The target is the bacterial HigA family addiction module antidote protein: MKKQFKNTYEPNSISPPGNTLAELLEEIGMSQKDFAKRCELPEKTINEVIEAKFSISPEIALQFQRVLGTPAEFWNSREFRYREYLACKKENEMLQKEKNCKK

The starting binder is a nanobody, numbered sequentially along its chain: QVQLQESGGGLVQPGGSLRLSCAASGRITSFSIDSWFRQAPGKEREFVAVAMWGLGEDFYADSVQGRFTVSRDDAKNTVYLQMNSLKPEDTAVYYCAINIFRGGSIAYEYWGQGTQVTVSS

Backbone model:
């Protein structure tokens, strides 16, 4: 069975929270560099969160809340659900199953 | 300057419903982050719900998921919290908060004064 990936959202997956961060920064017109400065975080950390290469810790979620006003609970929950989704996908691949992981 | 006024609180029996309104008296931008929080007596304020207008994202605390719904009416400058299947533990003062952005990426955070919700026989 072939999977096709494009620049559009996949209906059978959960997006990483970094996608929401990137969209929000674009909407408000703030660069990743400026956002990193306001968060007091390295720009590399922001880049990697957006690319889903670095997890949003509870401490990072509070920094995002302080700068953007987005509740830390939003980031914490989205990160957990994304990690849960990835764990389910990895288990499916190991066991050669096709269990729905969006829950 | 934006001022927020909550309304719609009151006394309701368990299992009942209420709709809270948060009316803004100032100008509203096309994008905002609209949140609801609550604080019970003797407890810290806790998150209830958030909607990110323009991104189509909303999110709820686990304790209210499936029972509460946020919405807004841009023409009326009003944010709503529909509360169904209310429980005694939902008793609290409910606050709305709206974060507004300007062209300089500056966030302005506005809070309402709160409205009391009491769930009891």
């Amino acid at each position: 069975m072939k999977k096709q990936f494009k620049n559009t959202y996949e209906p059978n997956s959960i997006s990483p929270p970094g996608n929401t961060l990137a969209e929000l920064l674009e909407e408000i017109g703030m660069s990743q560099k400026d956002f990193a400065k306001r968060c007091e975080l390295p720009e590399k950390t922001i880049n990697e969160v957006i690319e889903a290469k670095f997890s949003i810790s509870p401490e990072i979620a509070l920094q995002f809340q302080r700068v953007l006003g987005t509740p830390a609970e939003f980031w914490n929950s989205r990160e957990f659900r994304y990690r849960e989704y990835l764990a389910c996908k990895k288990e499916n691949e190991m066991l050669q199953k096709e269990k729905n992981c969006k829950k | 300057q934006v001022q927020l006024q909550e309304s719609g609180g009151g006394l309701v029996q368990p299992g009942g419903s209420l709709r809270l309104s948060c009316a803004a008296s100032g100008r509203i931008t096309s994008f905002s982050i609209d949140s609801w929080f609550r604080q019970a007596p003797g407890k810290e304020r806790e998150f209830v719900a958030v909607a990110m207008w323009g991104l189509g994202e909303d999110f709820y605390a686990d304790s209210v998921q499936g029972r509460f719904t946020v919405s807004r009416d841009d023409a009326k400058n009003t944010v709503y919290l529909q509360m169904n299947s209310l429980k005694p533990e939902d008793t609290a003062v409910y606050y709305c908060a709206i974060n507004i952005f300007r062209g300089g990426s500056i966030a302005y955070e506005y809070w309402g004064q709160g409205t009391q919700v009491t769930v009891s026989s």

All structures and binding effects described here are computed predictions, not laboratory measurements.

## Mutant 1

Problem: Is replacing binder Ile33 with Val and Phe59 with Leu an upgrade?

Solution: No, it is predicted to be a large downgrade. In the starting design, our first working design, Ile33 in CDR1 rests on target Leu24 and Thr70, while Phe59 in CDR2 covers target Glu73, Phe74 and Ser77. The mutant has no reliable binding pose. Both replacements remove hydrophobic bulk, so either could be responsible.

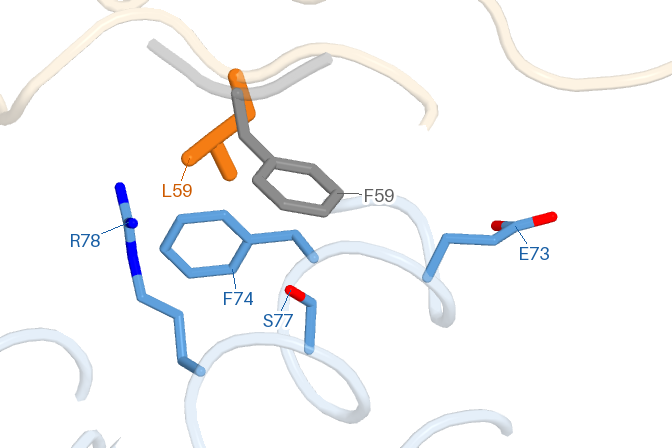
Phe59 to Leu, overlaid on the earlier pose near target Glu73, Phe74, Ser77 and Arg78, with the old side chain gray, the new one orange and target residues blue. Each close-up shows one of several predicted models, with close polar atoms joined by dashes; the discussion ignores those that don't recur across predictions.

## Mutant 2

Problem: Do Met52 to Asn and Glu57 to Ser, both in CDR2, disrupt association with the target?

Solution: Yes, predicted association is severely disrupted. Met52 lies against target Thr70 and Phe74, and Glu57 forms a salt bridge with target Arg78. Shorter, neutral polar residues plausibly forfeit both the packing and the charge pairing, and no dependable pose emerges.

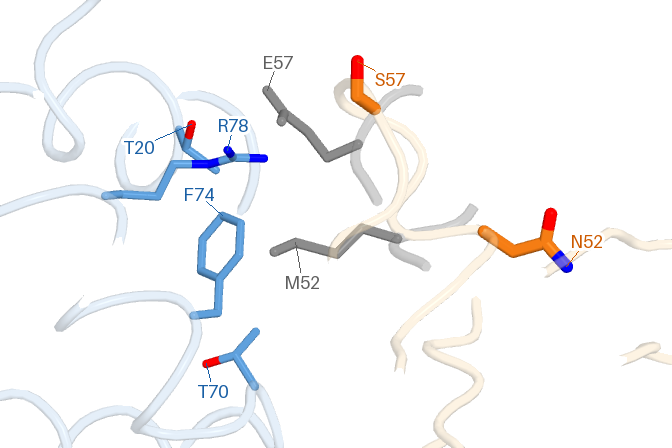
Met52 to Asn and Glu57 to Ser, overlaid on the earlier pose near target Thr70, Phe74 and Arg78.

## Mutant 3

Problem: What's the verdict on Leu55 to Asp with Ser105 to Asp?

Solution: Unfavourable, with much weaker predicted binding. Leu55 in CDR2 contacts target Glu23 and Leu24, and Ser105 in CDR3 touches target Met30. The mutant cannot be placed with confidence. Both carboxylates would face hydrophobic partners, and Glu23 might also repel Asp55.

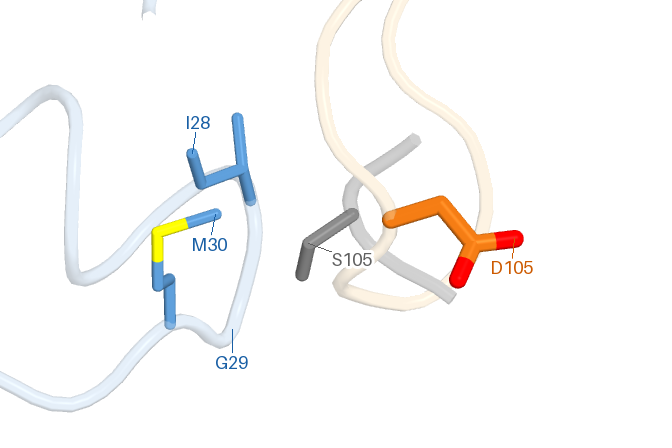
Ser105 to Asp beside target Ile28, Gly29 and Met30.

## Mutant 4

Problem: Does Leu55 to Ile make this binder stickier to the target?

Solution: No, it is predicted to be about equally sticky. Ile55 keeps target Glu23 and Leu24 and also reaches Glu27, while binder Phe101 picks up target Leu68. However, the binder loses its Arg78 salt bridge and its packing on Met30, and Met52 leaves target Thr70. Gains and losses apparently cancel, and the working design stays unchanged.

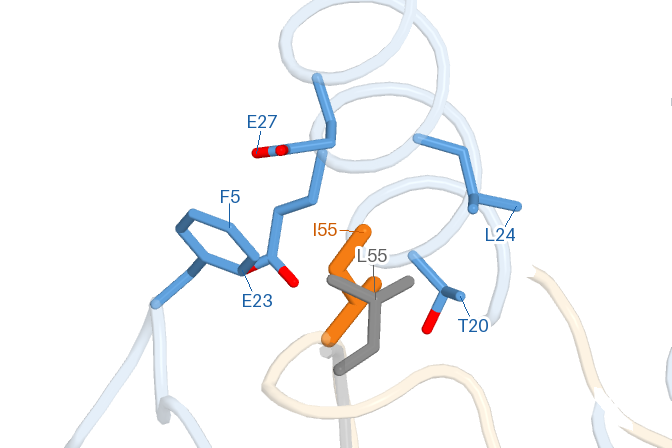
Leu55 to Ile beside target Glu23, Leu24 and Glu27.

## Mutant 5

Problem: How does Phe101 to Leu change binding?

Solution: It erodes predicted binding. Either side chain at this CDR3 position meets target Ile28. Binder Gly104 gains a backbone hydrogen bond to Ile28, while Ser105 loses target Met30. The contacts explain little, though leucine may cover this hydrophobic spot less fully than a ring.

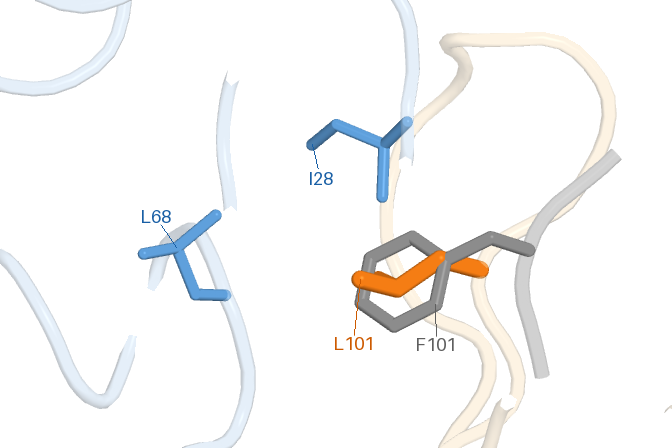
Phe101 to Leu beside target Ile28 and Leu68.

## Mutant 6

Problem: Is Val50 to Leu with Phe101 to Met an upgrade?

Solution: No, the prediction is a downgrade. Leu50 in CDR2 retains valine's packing on target Pro71 and Phe74, and Met101 retains target Ile28, although Ser105 again loses target Met30. With both residues keeping their partners, a poorer fit is possible, but neither can be singled out.

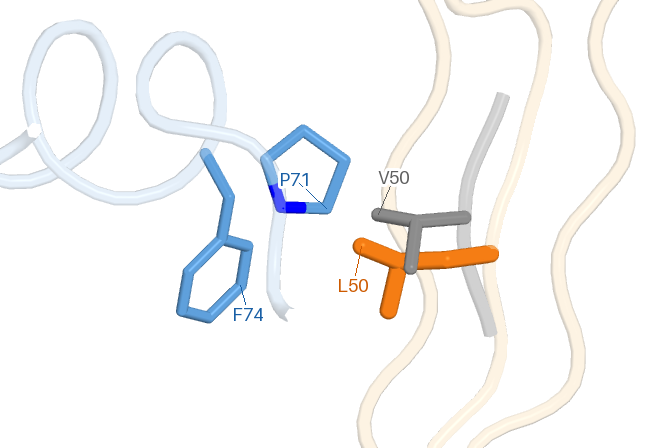
Val50 to Leu beside target Pro71 and Phe74.

## Mutant 7

Problem: Does Phe59 to Asn disrupt the binder's association with the target?

Solution: Yes, modelled association is badly disrupted. Exchanging the ring that covers target Glu73, Phe74 and Ser77 for a small polar amide is enough to leave the pose uncertain. Together with mutant 1, this suggests that position 59 needs a broad hydrophobic face.

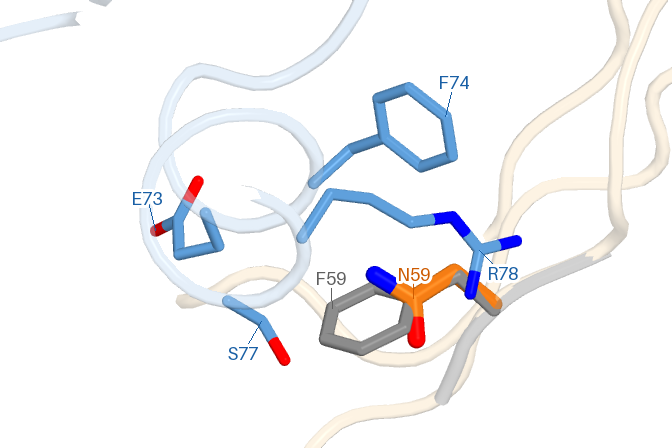
Phe59 to Asn, overlaid on the earlier pose near target Glu73, Phe74, Ser77 and Arg78.

## Mutant 8

Problem: What's the verdict on Glu57 to Gln with Asn99 to Gln?

Solution: Unfavourable, as predicted binding weakens. Gln57 trades the salt bridge with target Arg78 for a hydrogen bond to target Thr20. In CDR3, Gln99 sits against target Gly69 as asparagine does, and Ser105 loses target Met30. The missing charge pair is a plausible cause, although the longer residue at 99 may contribute.

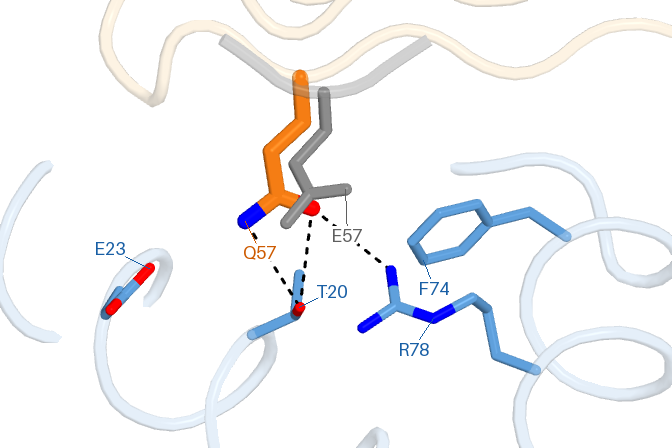
Glu57 to Gln beside target Thr20, Glu23, Phe74 and Arg78.

## Mutant 9

Problem: Does Ala107 to Arg make this binder stickier?

Solution: Yes, it is predicted to be stickier. Ala107 in CDR3 only grazes target Val67, whereas arginine lies along target Val67, Leu68 and Gly69 and hydrogen bonds to the backbone of Arg66 and Val67. Backbone carbonyls at a helix end like this are likely good partners for its positive tip. Binder Asp62 also pairs with target Arg81 and Phe101 reaches target Leu68, while the Met30 contact lapses. This mutant becomes the working design.

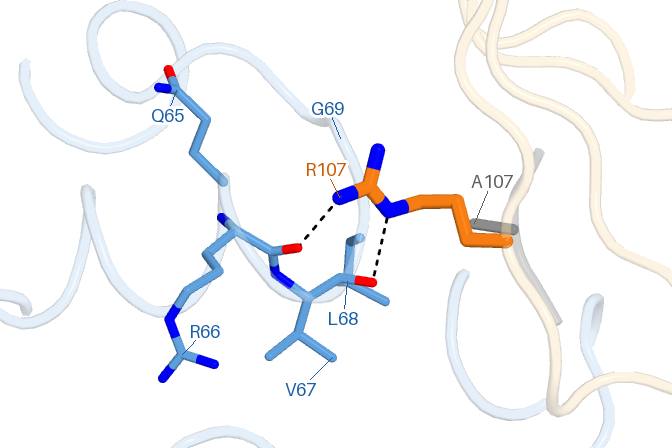
Ala107 to Arg beside target Arg66, Val67, Leu68 and Gly69.

## Mutant 10

Problem: Briefly, how do Gly54 to Pro and Leu55 to Ile change binding?

Solution: They boost predicted binding. Gly54 scarcely meets target Glu27, but Pro54 packs against it, and Ile55 adds Glu27 to target Glu23 and Leu24. Binder Met52, Glu57 and Ser105 gain target Thr20, Phe74 and Met30, respectively. Proline may also stiffen CDR2. Ile55 alone was neutral, which hints at proline or the combination, but proline is never tested alone. Both replacements join Arg107 in the working design.

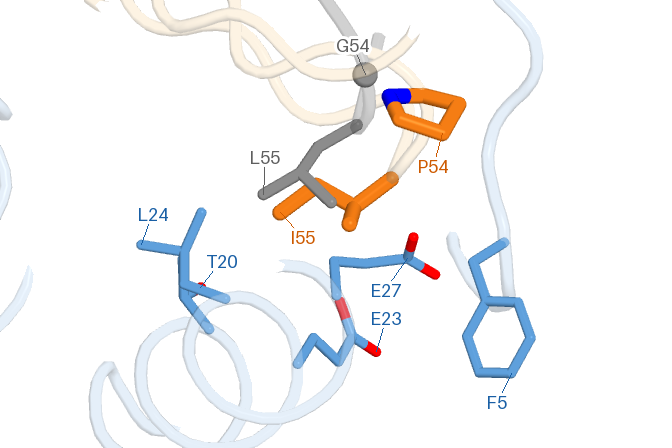
Gly54 to Pro and Leu55 to Ile beside target Glu23, Leu24 and Glu27.

## Mutant 11

Problem: Is Met52 to Leu with Phe101 to Tyr an upgrade?

Solution: No, it is a predicted downgrade. Met52 now spans target Thr20, Leu24 and Phe74, but Leu52 reaches only Phe74. Tyr101 keeps target Ile28 and Leu68 and adds a hydrogen bond to the Leu68 backbone, while Ser105 loses target Met30. Methionine's longer reach may be missed, though tyrosine could carry its own cost.

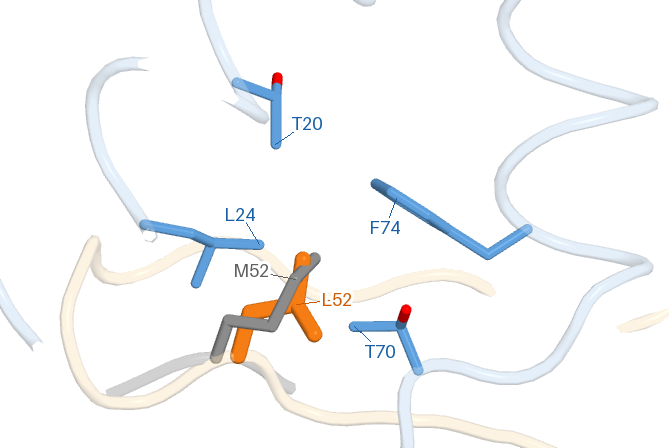
Met52 to Leu beside target Thr20, Leu24 and Phe74.

## Mutant 12

Problem: Do Ser35 to Ile and Val50 to Tyr disrupt association?

Solution: Yes, predicted association suffers greatly. Ser35 in CDR1 only brushes target Pro71, and Ile35 only brushes target Gly69. Tyr50 adds target Thr70 to Pro71 and Phe74. Despite new binder contacts with Glu73 and Arg78, binder Ile33, framework Phe37 and Glu57 lose target Thr70, Pro71 and Phe74, respectively. The added bulk probably pushes neighbours off the target.

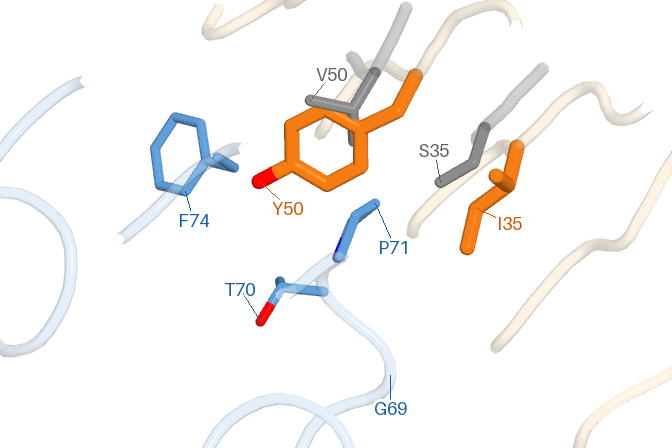
Ser35 to Ile and Val50 to Tyr beside target Gly69, Thr70, Pro71 and Phe74.

## Mutant 13

Problem: What's the verdict on Phe31 to Asn with Gly104 to Asn?

Solution: Neutral, with predicted binding about unchanged. Phe31 in CDR1 covers target Leu24, Glu27 and Ile28, whereas Asn31 merely skims the last two. In CDR3, Gly104's backbone hydrogen bond to target Arg38 gives way to a faint contact, and Glu57 loses its packing on target Thr20. The contacts do not explain why these losses cost so little. The working design is retained.

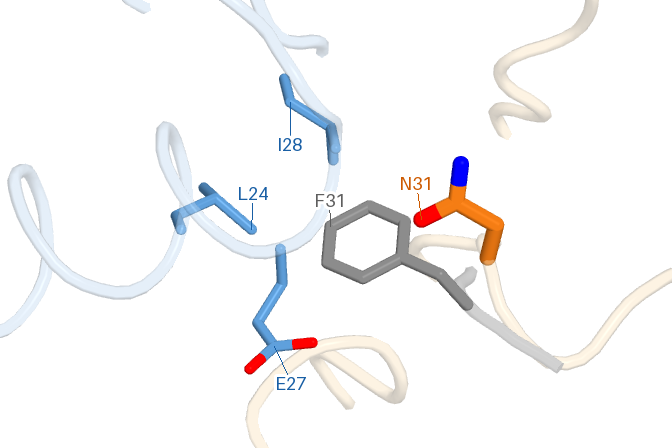
Phe31 to Asn beside target Leu24, Glu27 and Ile28.

## Mutant 14

Problem: Do Ile55 to Pro and Gly56 to Arg make this binder stickier?

Solution: No, it is expected to be less sticky. Pro55 keeps target Glu23 but gives up Leu24 and Glu27, and Ser105 loses target Met30. Neither glycine nor arginine at 56 holds a lasting target contact. Reduced packing or a reshaped CDR2 could account for the decline.

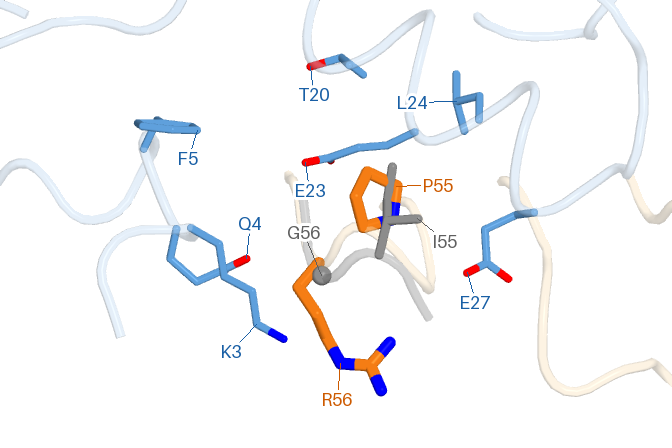
Ile55 to Pro and Gly56 to Arg near target Glu23, Leu24 and Glu27.

## Mutant 15

Problem: In short, what does Ile33 to Met do to binding?

Solution: It erodes computed binding. Met33 adds target Gly69 to Thr70, and binder Asp58 and Phe59 gain target Arg78 and Glu73. However, framework Phe37 and Phe47 lose target Pro71 and Glu73, respectively, and Val50 loses target Phe74. The longer side chain seems to shift the binder, loosening its grip nearby.

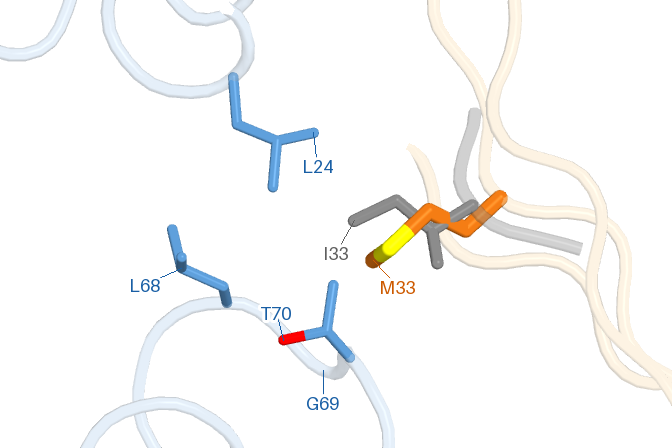
Ile33 to Met beside target Gly69 and Thr70.

## Mutant 16

Problem: Is Asn99 to Glu an upgrade?

Solution: No, it is modelled as a downgrade. Both residues rest on target Gly69, and the only loss is Glu57's packing on target Phe74. The contacts offer little explanation. Glutamate finds no charged partner, and, like glutamine in mutant 8, may be too long here.

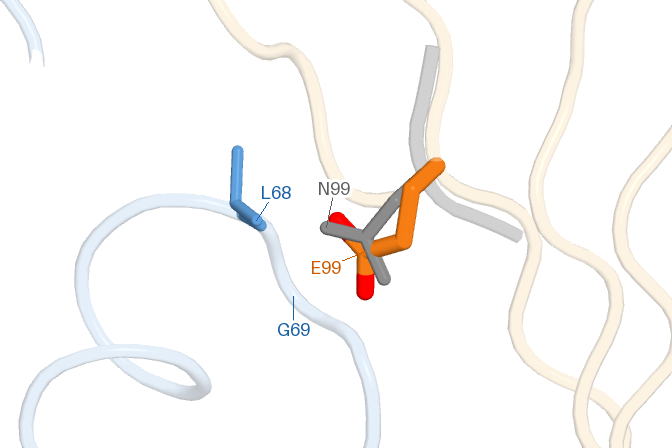
Asn99 to Glu beside target Leu68 and Gly69.

## Mutant 17

Problem: Do Pro54 to His and Arg107 to Ile disrupt association?

Solution: Yes, predicted association is strongly disrupted. His54 still packs against target Glu27, but Ile107 cannot make arginine's hydrogen bonds to the target backbone and only grazes Met30, Val67 and Leu68. Binder Ile55 loses target Glu27 and Glu57 loses target Phe74, while Asp58 gains a hydrogen bond to target Arg78. Mutant 9 makes the missing arginine a likely cause, though losing proline may also matter.

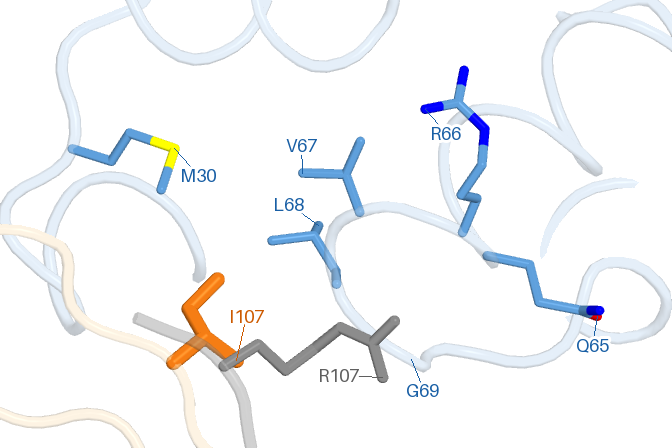
Arg107 to Ile beside target Arg66, Val67, Leu68 and Gly69.

## Mutant 18

Problem: What's the verdict on Ile55 to Gln with Glu57 to Gln?

Solution: Unfavourable, with far weaker binding predicted. Ile55 packs against target Glu23, Leu24 and Glu27. Glu57 bridges to target Arg78, hydrogen bonds to Thr20 and touches Phe74, despite lying near the like-charged Glu23. The mutant yields no trustworthy pose. Since mutant 8 kept its pose with Gln57, polarity at 55 probably adds to the damage.

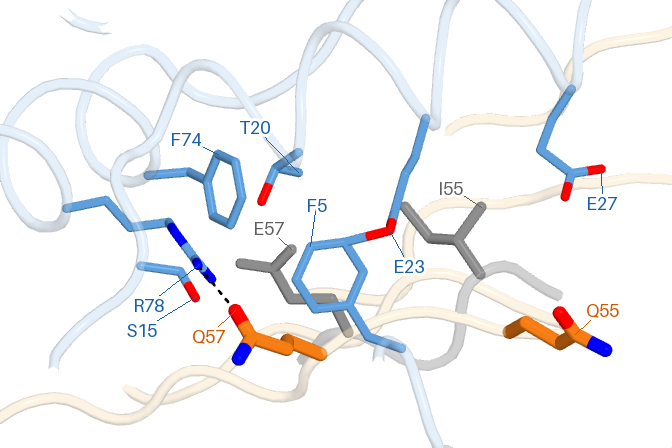
Ile55 to Gln and Glu57 to Gln near target Thr20, Glu23, Glu27, Phe74 and Arg78.

## What the target wants

The best design overall is mutant 10, carrying Gly54 to Pro, Leu55 to Ile and Ala107 to Arg. It has a confidently modelled interface and is predicted to bind far better than the starting design.

Its sequence is: QVQLQESGGGLVQPGGSLRLSCAASGRITSFSIDSWFRQAPGKEREFVAVAMWPIGEDFYADSVQGRFTVSRDDAKNTVYLQMNSLKPEDTAVYYCAINIFRGGSIRYEYWGQGTQVTVSS

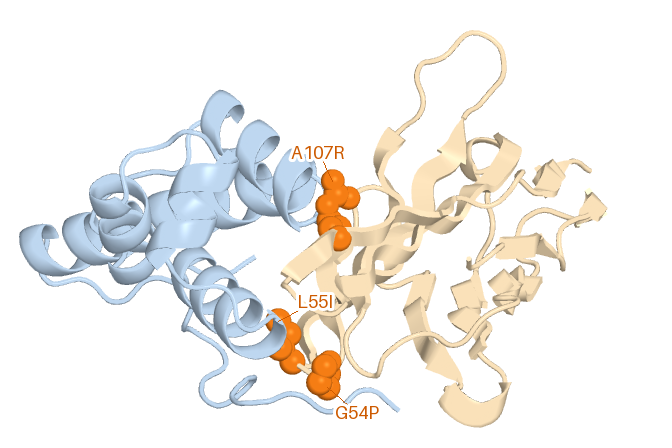
The whole final complex, with the target pale blue, the binder pale orange and the side chains that differ from the start as orange spheres.

The predictions favour closely fitted hydrophobic cover over the target's Thr70, Pro71 and Phe74, supplied by binder Ile33, Val50, Met52 and Phe59 with framework Phe37 and Phe47. Along target Glu23, Leu24 and Glu27 they favour Pro54 paired with a branched hydrophobic Ile55, and against target Ile28 and Leu68 they favour Phe101. The preferred polar anchors are binder Arg107, reaching the backbone of target Arg66 and Val67, and binder Glu57, facing target Arg78. Binder positions 31 and 104 appear more forgiving.

The predictions argue against a small polar residue at binder position 59, a longer one at 33 or 99, and removing the ring at 101. From paired replacements, they also caution against extra bulk at 35 and 50, shortening 52, polarity at 55 and losing the charge at 57 or 107. They tend to favour new contacts that leave the neighbouring packing intact.